# An antibody Fv against a CHAD domain protein

Target, a CHAD domain-containing protein from Methanobacteriales: MIKMRLDYYYKLIKEVEDLEIDTSTPSKLRKTLIELKRKKRILKRLKKKVVEDIRDIEVGYLIKRIAIRREIEDYEANPSLLKKLAGKDSHTLRLKVLKKIEKDREARIKPYNEIREKINKLINDIDEIIKQPSKGRI

Starting Fv: VH: EVQLVQSGAEVKKPGSSVKVSCKASGGTLIYYYVSWVRQAPGQGLEWMGGILVSSGSANYAQKFQGRVTITADESTSTAYMELSSLRSEDTAVYYCARSAGRLSGPFIWGQGTLVTVSS VL: NFMLTQPHSVSESPGKTVTISCTRSSGSIGIDYVYWYQQRPGSAPTTVIYRDNKRPSGVPDRFSGSIDSSSNSASLTISGLKTEDEADYYCQSADTLLGRWVFGGGTKLTVL

The two are predicted to dock like this:
Amino acid sequence: MIKMRLDYYYKLIKEVEDLEIDTSTPSKLRKTLIELKRKKRILKRLKKKVVEDIRDIEVGYLIKRIAIRREIEDYEANPSLLKKLAGKDSHTLRLKVLKKIEKDREARIKPYNEIREKINKLINDIDEIIKQPSKGRI
Amino acid sequence: EVQLVQSGAEVKKPGSSVKVSCKASGGTLIYYYVSWVRQAPGQGLEWMGGILVSSGSANYAQKFQGRVTITADESTSTAYMELSSLRSEDTAVYYCARSAGRLSGPFIWGQGTLVTVSS
Amino acid sequence: NFMLTQPHSVSESPGKTVTISCTRSSGSIGIDYVYWYQQRPGSAPTTVIYRDNKRPSGVPDRFSGSIDSSSNSASLTISGLKTEDEADYYCQSADTLLGRWVFGGGTKLTVL
């Protein structure tokens, strides 16, 4: 599931990255600049989708943390002596589970952050490529 | 039919600087990224840095930060790489290469410029 | 940041097929395009594969590039080997996070 969605983003970004810059005539240069601007718009839309995916993942982990905190608080509010004699400490258990959730969250979010950063770099490169000296305007 | 033509070989003393040029013939550097890649004798290719010619925005490999300066002149379609505080370890062939952007590999390579650093 | 690892040398007989690997140490091989360069002794590099698997005009179709997600690697395959294919071969990719180029260490191809 996650790997298939990431591979989809990789493919789309590579298709946009497949630039053909042709400066051989003024007409071909103009077409190149138009195409670069079109690809920038596509990259901005992809970035929006990636940011939405990141938000959805973050909300999911927030919900998991809330559920675990409630579960541990329920144990603390109604502990049994046998559970305490089994050597379980609700504070230690809570920290261990929350630490694992944070590690899992970081691992899952990392490739989405990398995709977002690649999109940002591509948009910046396009902006830098089409940038013209302002000298001679006016 | 576009070619990158580099300046001729140079012999330099340690502590001095070298500036290598890379001129586009039959085309332009505007709208392209020009990268500099060196190769010491018997060694592999080592990226030094590059420049987006339209904006003049340069970026450098960490190893060369502070010693290398990459510039471009749009009017002459020429890029330059200047390496300062030369050491014998800087003896290498220096290549320029043109690509569509920072994240794209080159399609066109210059012929190379041998820089020899000896006392 | 990541490294690209290539075998130091490979050899094969004329007419046979050779594959040169290029393994990425961290991050997905699929996020960044892979390029392949041929360098004959005393000459500048030339691009033989661009954007993973495409050949520039003038490069024979016996040269091909591929990506393998499971091994996190790229491969250059040369079929019908000729003595003129004897050269050094480099893979290259961009490091998206650092905005820099990463070259593999190079592979010396000997055609015996």

The site spans two stretches of the target, roughly Tyr10 to Leu36 and Glu114 to Pro133, each part helix and part loop. It mixes charged side chains with nonpolar ones such as Leu19, Ile21 and Ile129.

Binder residues carry H: or L: for the heavy or light chain, target residues have no prefix, and numbering is sequential along each chain. All structures, and all verdicts on binding, come from computation rather than experiment. Each candidate is made from and compared with the template, the best design so far.

## CDR-H1, CDR-L1 and neighboring loops

Problem 1. H:Ile30 only grazes Thr23, and L:Ile29 only grazes Lys14. What do H:Ile30→Arg and L:Ile29→Leu do together?

Solution. They are predicted to improve binding, and both enter the template. H:Arg30 hydrogen-bonds to Gln132 and the Lys131 backbone, while L:Leu29 stays marginal. Arginine's long polar reach is the likelier cause, though this candidate does not separate the two.

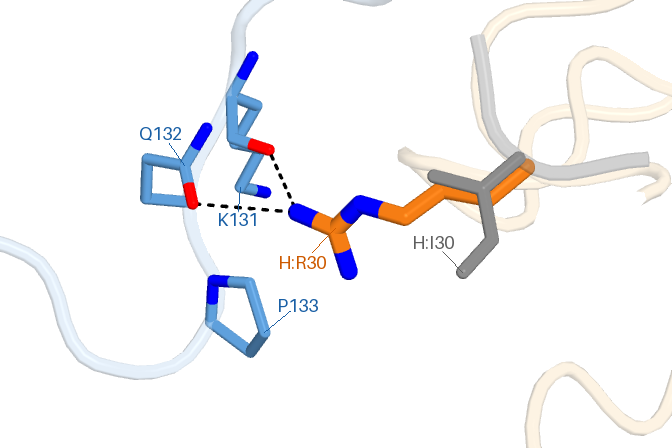
H:Ile30→Arg near Lys131, Gln132 and Pro133, with the old side chain gray, the new one orange and target residues blue. These views use one predicted model apiece and draw its polar contacts as dashes; the text follows the consensus of the predictions, so the two can differ.

Problem 2. H:Leu103 rests against Lys118. L:Tyr33 lies against Lys14 and Glu17 and hydrogen-bonds to the Lys14 backbone. How do H:Leu103→Phe and L:Tyr33→Leu fare?

Solution. Predicted binding is greatly reduced. The pose shifts: H:Phe103 meets Ile66, L:Leu33 brushes Arg70, and several heavy-chain contacts disappear. Either the added bulk or the missing hydrogen bond could be responsible.

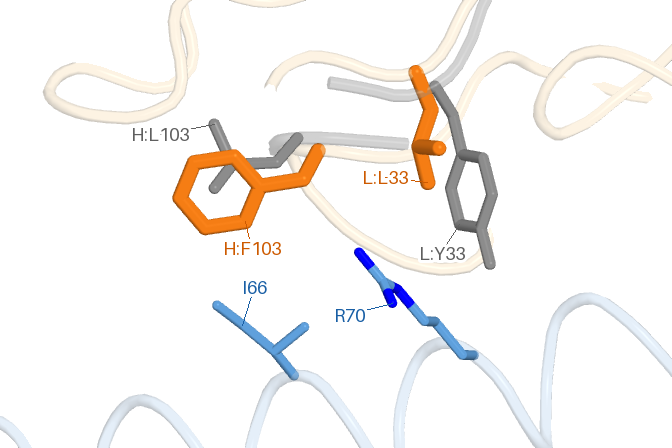
H:Leu103→Phe and L:Tyr33→Leu with Ile66 and Arg70, the old binder superimposed on the new pose.

Problem 3. H:Tyr31 sits among Thr23, Leu29, Leu33 and Ile129, and H:Ser55 hydrogen-bonds to Glu128. What follows from H:Tyr31→Leu with H:Ser55→Tyr?

Solution. The pair is computed to be strongly unfavorable. The Fv cannot be placed reliably, so its new contacts are unknown. Leucine may underfill the ring's nonpolar patch, or tyrosine may crowd Glu128.

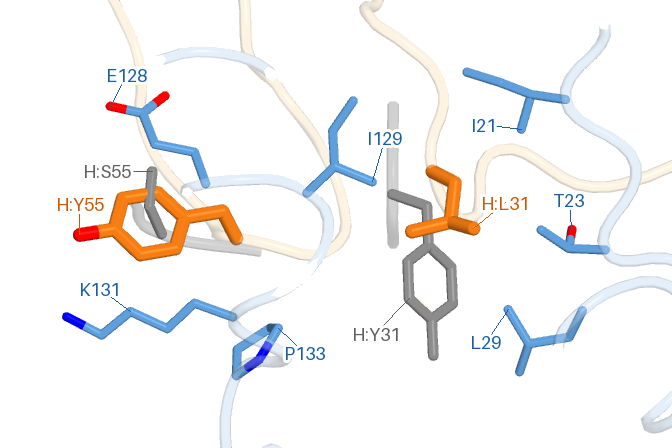
H:Tyr31→Leu and H:Ser55→Tyr, shown with Thr23, Leu29, Glu128 and Ile129.

Problem 4. L:Ser28 lies against Tyr10. What is the effect of L:Ser28→Lys?

Solution. It is predicted to impair binding severely. The lysine finds no lasting partner, L:Ile31 leaves Ile115, and the hydrogen bonds from H:Arg102 to Asp125 and L:Arg51 to Leu19 are lost. A long cation probably fits poorly here and disturbs the wider interface.

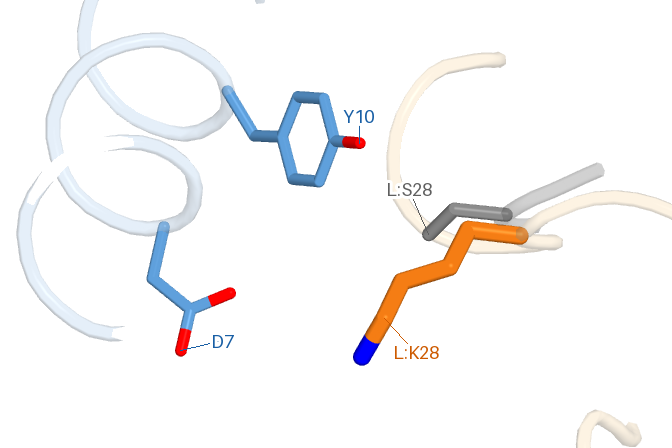
L:Ser28→Lys beside Asp7 and Tyr10.

Problem 5. The L:Gly30 backbone hydrogen-bonds to Lys14, and L:Tyr33 engages Lys14 and Glu17. What happens with L:Gly30→Val and L:Tyr33→Lys?

Solution. Predicted binding is essentially unchanged, and the template stays. The pose is different, however, with L:Val30 lacking a stable contact and L:Lys33 against the like-charged Arg70. These contacts do not explain the tie, which says little about tolerance in the original pose.

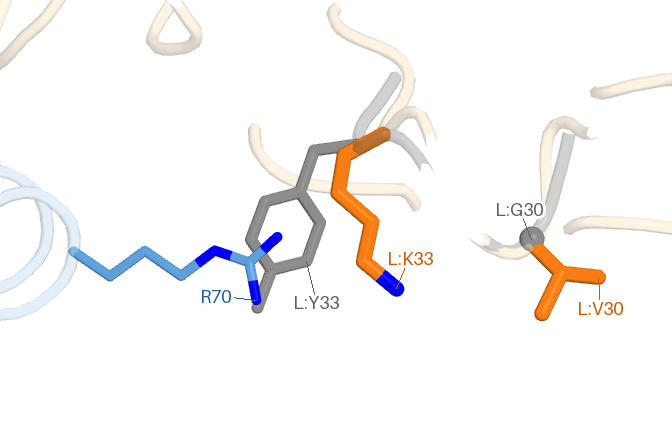
L:Tyr33→Lys and L:Gly30→Val with Arg70, the old binder superimposed on the new pose.

## CDR-H3 and the surrounding polar contacts

Problem 6. H:Ala100 touches Ile21, while H:Phe107 has no consistent target partner. How do H:Ala100→Leu and H:Phe107→Leu compare with the template?

Solution. Predicted binding is improved, and both are carried forward. H:Leu100 still touches Ile21, and H:Leu107 remains unengaged. Hydrogen bonds form from L:Tyr50 to Glu20 and from the L:Thr96 backbone to Lys121, while H:Thr28 and H:Tyr32 leave Thr23 and H:Tyr32 loses its bond to the Ile21 backbone. The Fv seems to settle differently, through either substitution or both.

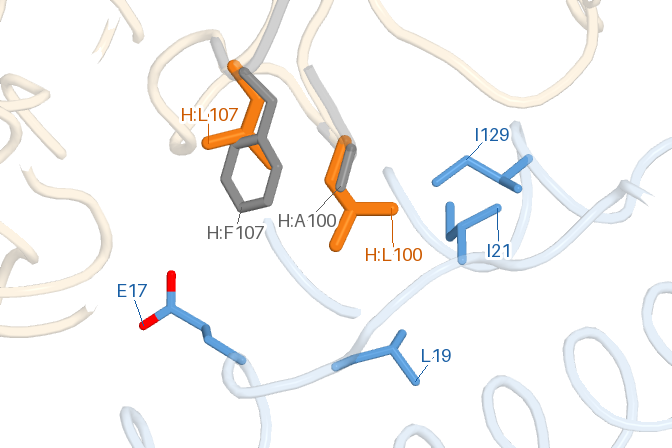
H:Ala100→Leu and H:Phe107→Leu with Glu17, Leu19, Ile21 and Ile129.

Problem 7. L:Leu29 scarcely reaches Lys14. What does L:Leu29→Trp do?

Solution. It is computed to be highly unfavorable. Tryptophan makes the same faint contact, and L:Ser28 loses Tyr10. This position probably supports the loop from within, where a large ring could distort it.

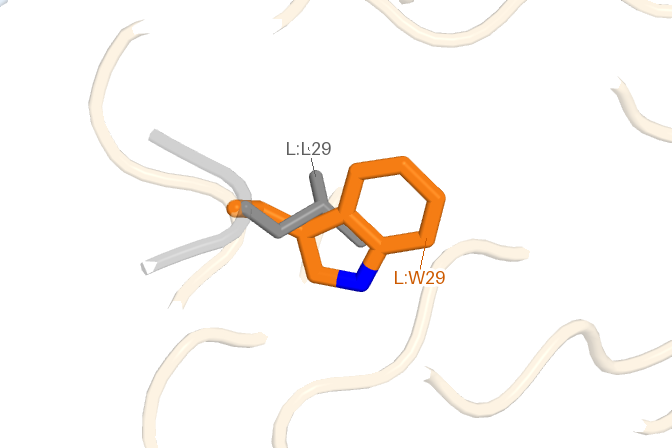
L:Leu29→Trp, with no target residue near enough to draw.

Problem 8. H:Arg102 forms salt bridges with Asp125 and Glu128, and its backbone bonds to Asp125. L:Arg51 pairs with Asp18 and Glu20 and bonds to the Leu19 backbone. What comes of H:Arg102→Leu with L:Arg51→His?

Solution. Predicted binding is sharply reduced, and no dependable pose emerges. Leucine is uncharged and histidine is short and mostly neutral, so lost charge pairing is a plausible cause. The share of each is unknown.

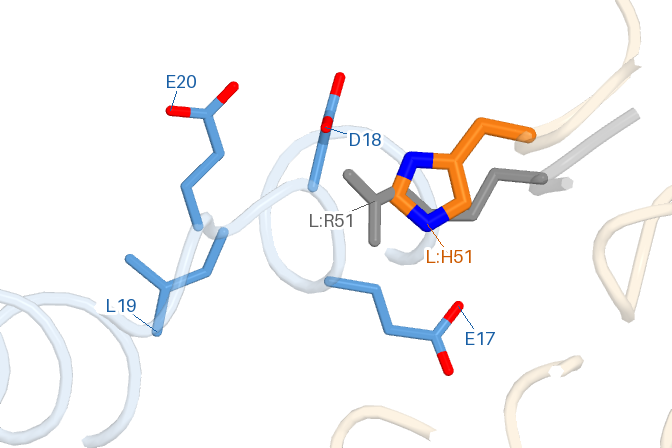
L:Arg51→His beside Glu17, Asp18, Leu19 and Glu20.

Problem 9. H:Tyr32 contacts Ile21, and H:Leu103 contacts Lys118 and Leu122. How do H:Tyr32→Phe and H:Leu103→Thr fare?

Solution. They are predicted to impair binding. H:Phe32 keeps Ile21, and H:Thr103 keeps Leu122 while adding a hydrogen bond to Glu17. That apparently fails to offset losses elsewhere, including the bonds from the H:Arg102 backbone to Asp125 and from L:Tyr50 to Glu20.

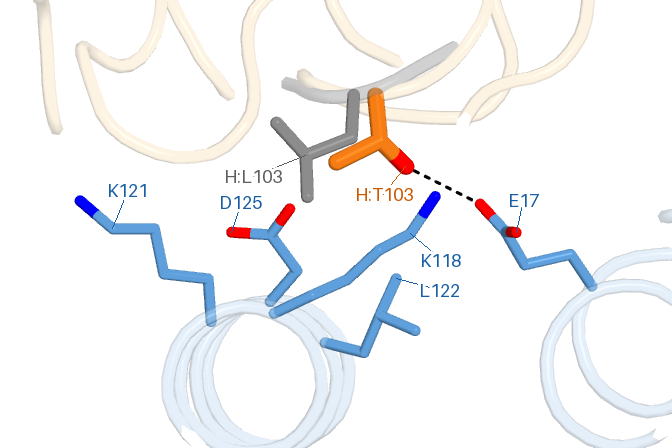
H:Leu103→Thr among Glu17, Lys118, Lys121, Leu122 and Asp125.

Problem 10. H:Ser54 hydrogen-bonds to the Glu128 backbone. L:Thr96 rests on Lys118 and bonds through its backbone to Lys121. What results from H:Ser54→Asn with L:Thr96→Asp?

Solution. The candidate is computed to be very unfavorable, with no reliable placement on the target. Despite the nearby lysines, aspartate may be repelled by Glu114 and Glu117, although the asparagine could also contribute.

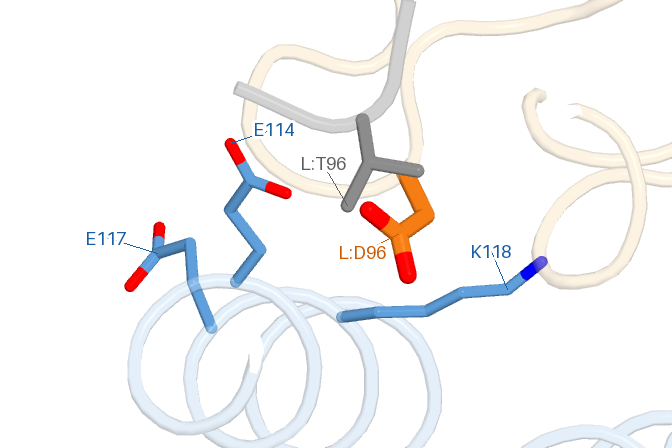
L:Thr96→Asp with Glu114, Glu117 and Lys118, the candidate superimposed on the template's pose.

## The nonpolar center and the rims

Problem 11. H:Gly101 makes only glancing contact with Asp125. What is the effect of H:Gly101→Phe?

Solution. It is predicted to improve binding and joins the template. The ring lies against Leu19, Leu122, Asp125, Ile126 and Ile129, bridging both stretches of the site. H:Arg102 and H:Leu103 also gain contact with Lys121. Burying this largely nonpolar surface probably outweighs the losses, which include a hydrogen bond and a salt bridge to Glu128.

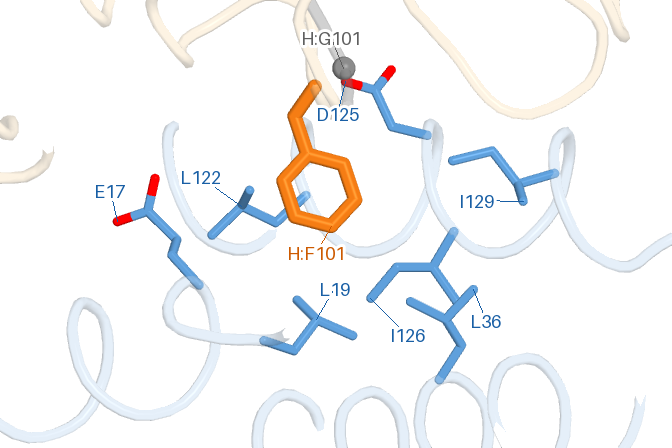
H:Gly101→Phe with Leu19, Leu122, Asp125, Ile126 and Ile129.

Problem 12. H:Arg30 bonds to the Lys131 backbone and touches Pro133, while H:Ser54 bonds to the Glu128 backbone. What do H:Arg30→Val and H:Ser54→His do?

Solution. Predicted binding is about the same, so neither is kept. H:Val30 has no lasting contact, but H:His54 meets Ile129, Lys131 and Pro133 and bonds to the Lys131 backbone. Histidine appears to take over arginine's role from another loop.

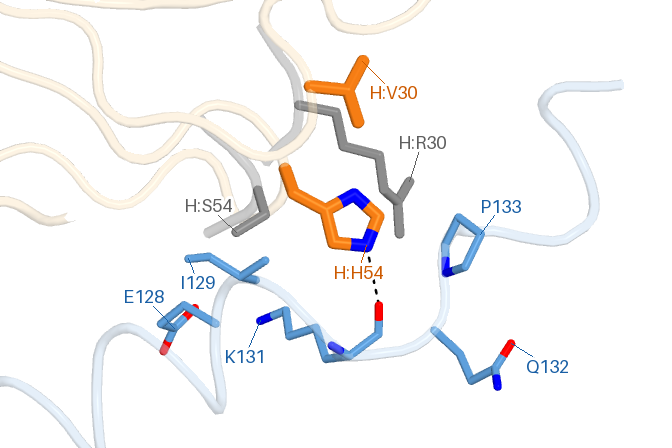
H:Ser54→His and H:Arg30→Val near Glu128, Ile129, Lys131, Gln132 and Pro133.

Problem 13. L:Leu29 now has no stable target contact. What happens on reverting it with L:Leu29→Ile?

Solution. The substitution is computed to be neutral, and leucine stays. Isoleucine just brushes Lys14. The two isomers seem interchangeable here, which suggests that H:Arg30 supplies the gain in the first candidate.

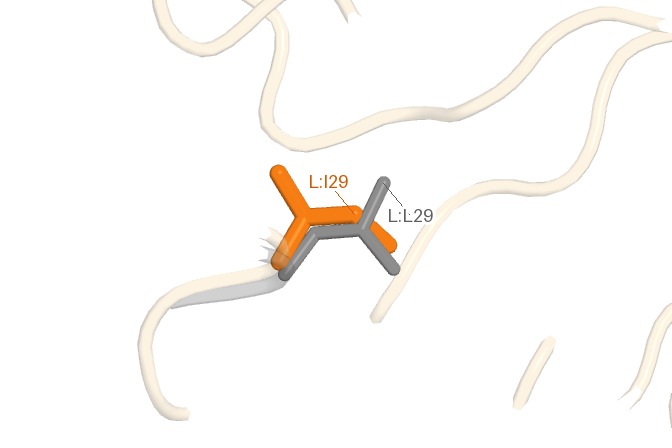
L:Leu29→Ile, with no target residue near enough to draw.

Problem 14. H:Leu100 sits against Leu19 and Ile21. How does H:Leu100→Phe fare?

Solution. Predicted binding is roughly unchanged, and the template stands. H:Phe100 contacts Ile21, Leu36 and Ile129, and H:Tyr32 regains Thr23. However, H:Phe101 loses Ile129 and L:Arg51 loses its bond to Leu19. The adjacent rings may compete for the same surface.

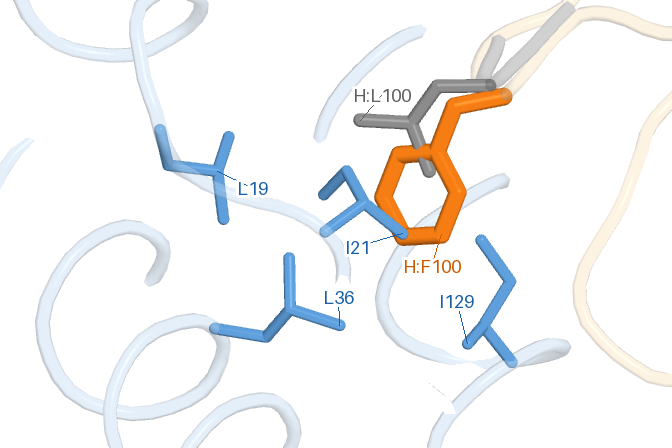
H:Leu100→Phe with Leu19, Ile21, Leu36 and Ile129.

## The whole interface

The best design is candidate 11, whose predicted binding is greatly improved over the start. It carries H:Ile30→Arg, H:Ala100→Leu, H:Gly101→Phe, H:Phe107→Leu and L:Ile29→Leu.

Its sequence: VH: EVQLVQSGAEVKKPGSSVKVSCKASGGTLRYYYVSWVRQAPGQGLEWMGGILVSSGSANYAQKFQGRVTITADESTSTAYMELSSLRSEDTAVYYCARSLFRLSGPLIWGQGTLVTVSS VL: NFMLTQPHSVSESPGKTVTISCTRSSGSLGIDYVYWYQQRPGSAPTTVIYRDNKRPSGVPDRFSGSIDSSSNSASLTISGLKTEDEADYYCQSADTLLGRWVFGGGTKLTVL

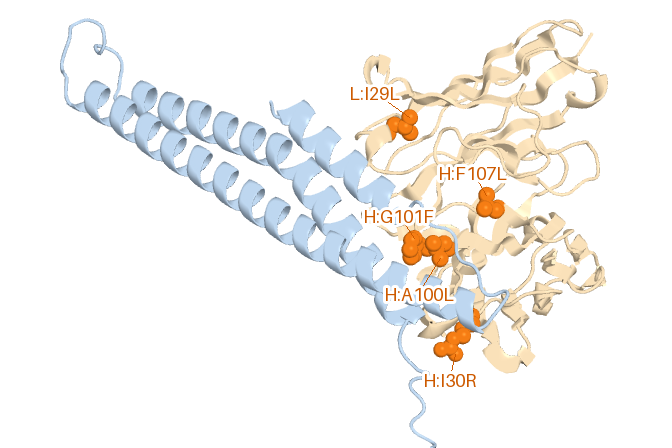
The final complex, with the target pale blue, the binder pale orange and side chains that differ from the start as orange spheres.

The predictions favor a filled nonpolar center: phenylalanine at H:101 between Leu19 and the helix bearing Leu122 and Ile126, with leucine or phenylalanine at H:100 against Ile21. They also favor retaining H:Tyr31 and H:Leu103, though that evidence comes from paired substitutions.

Around this center, the favored designs match the target's charges. H:Arg102 meets Asp125, L:Arg51 and L:Lys54 meet Asp18, L:Asp32 meets Lys118, and L:Asp52 meets Lys14. A hydrogen bond to the Lys131 backbone can come from H:Arg30 or H:His54. L:Tyr33 may help hold the pose, since both candidates lacking it move.

The predictions disfavor lysine at L:28 and tryptophan at L:29, preferring a small residue at the first and a medium aliphatic one at the second. They also warn against replacing H:Arg102 and L:Arg51 together, and against combining aspartate at L:96 with asparagine at H:54.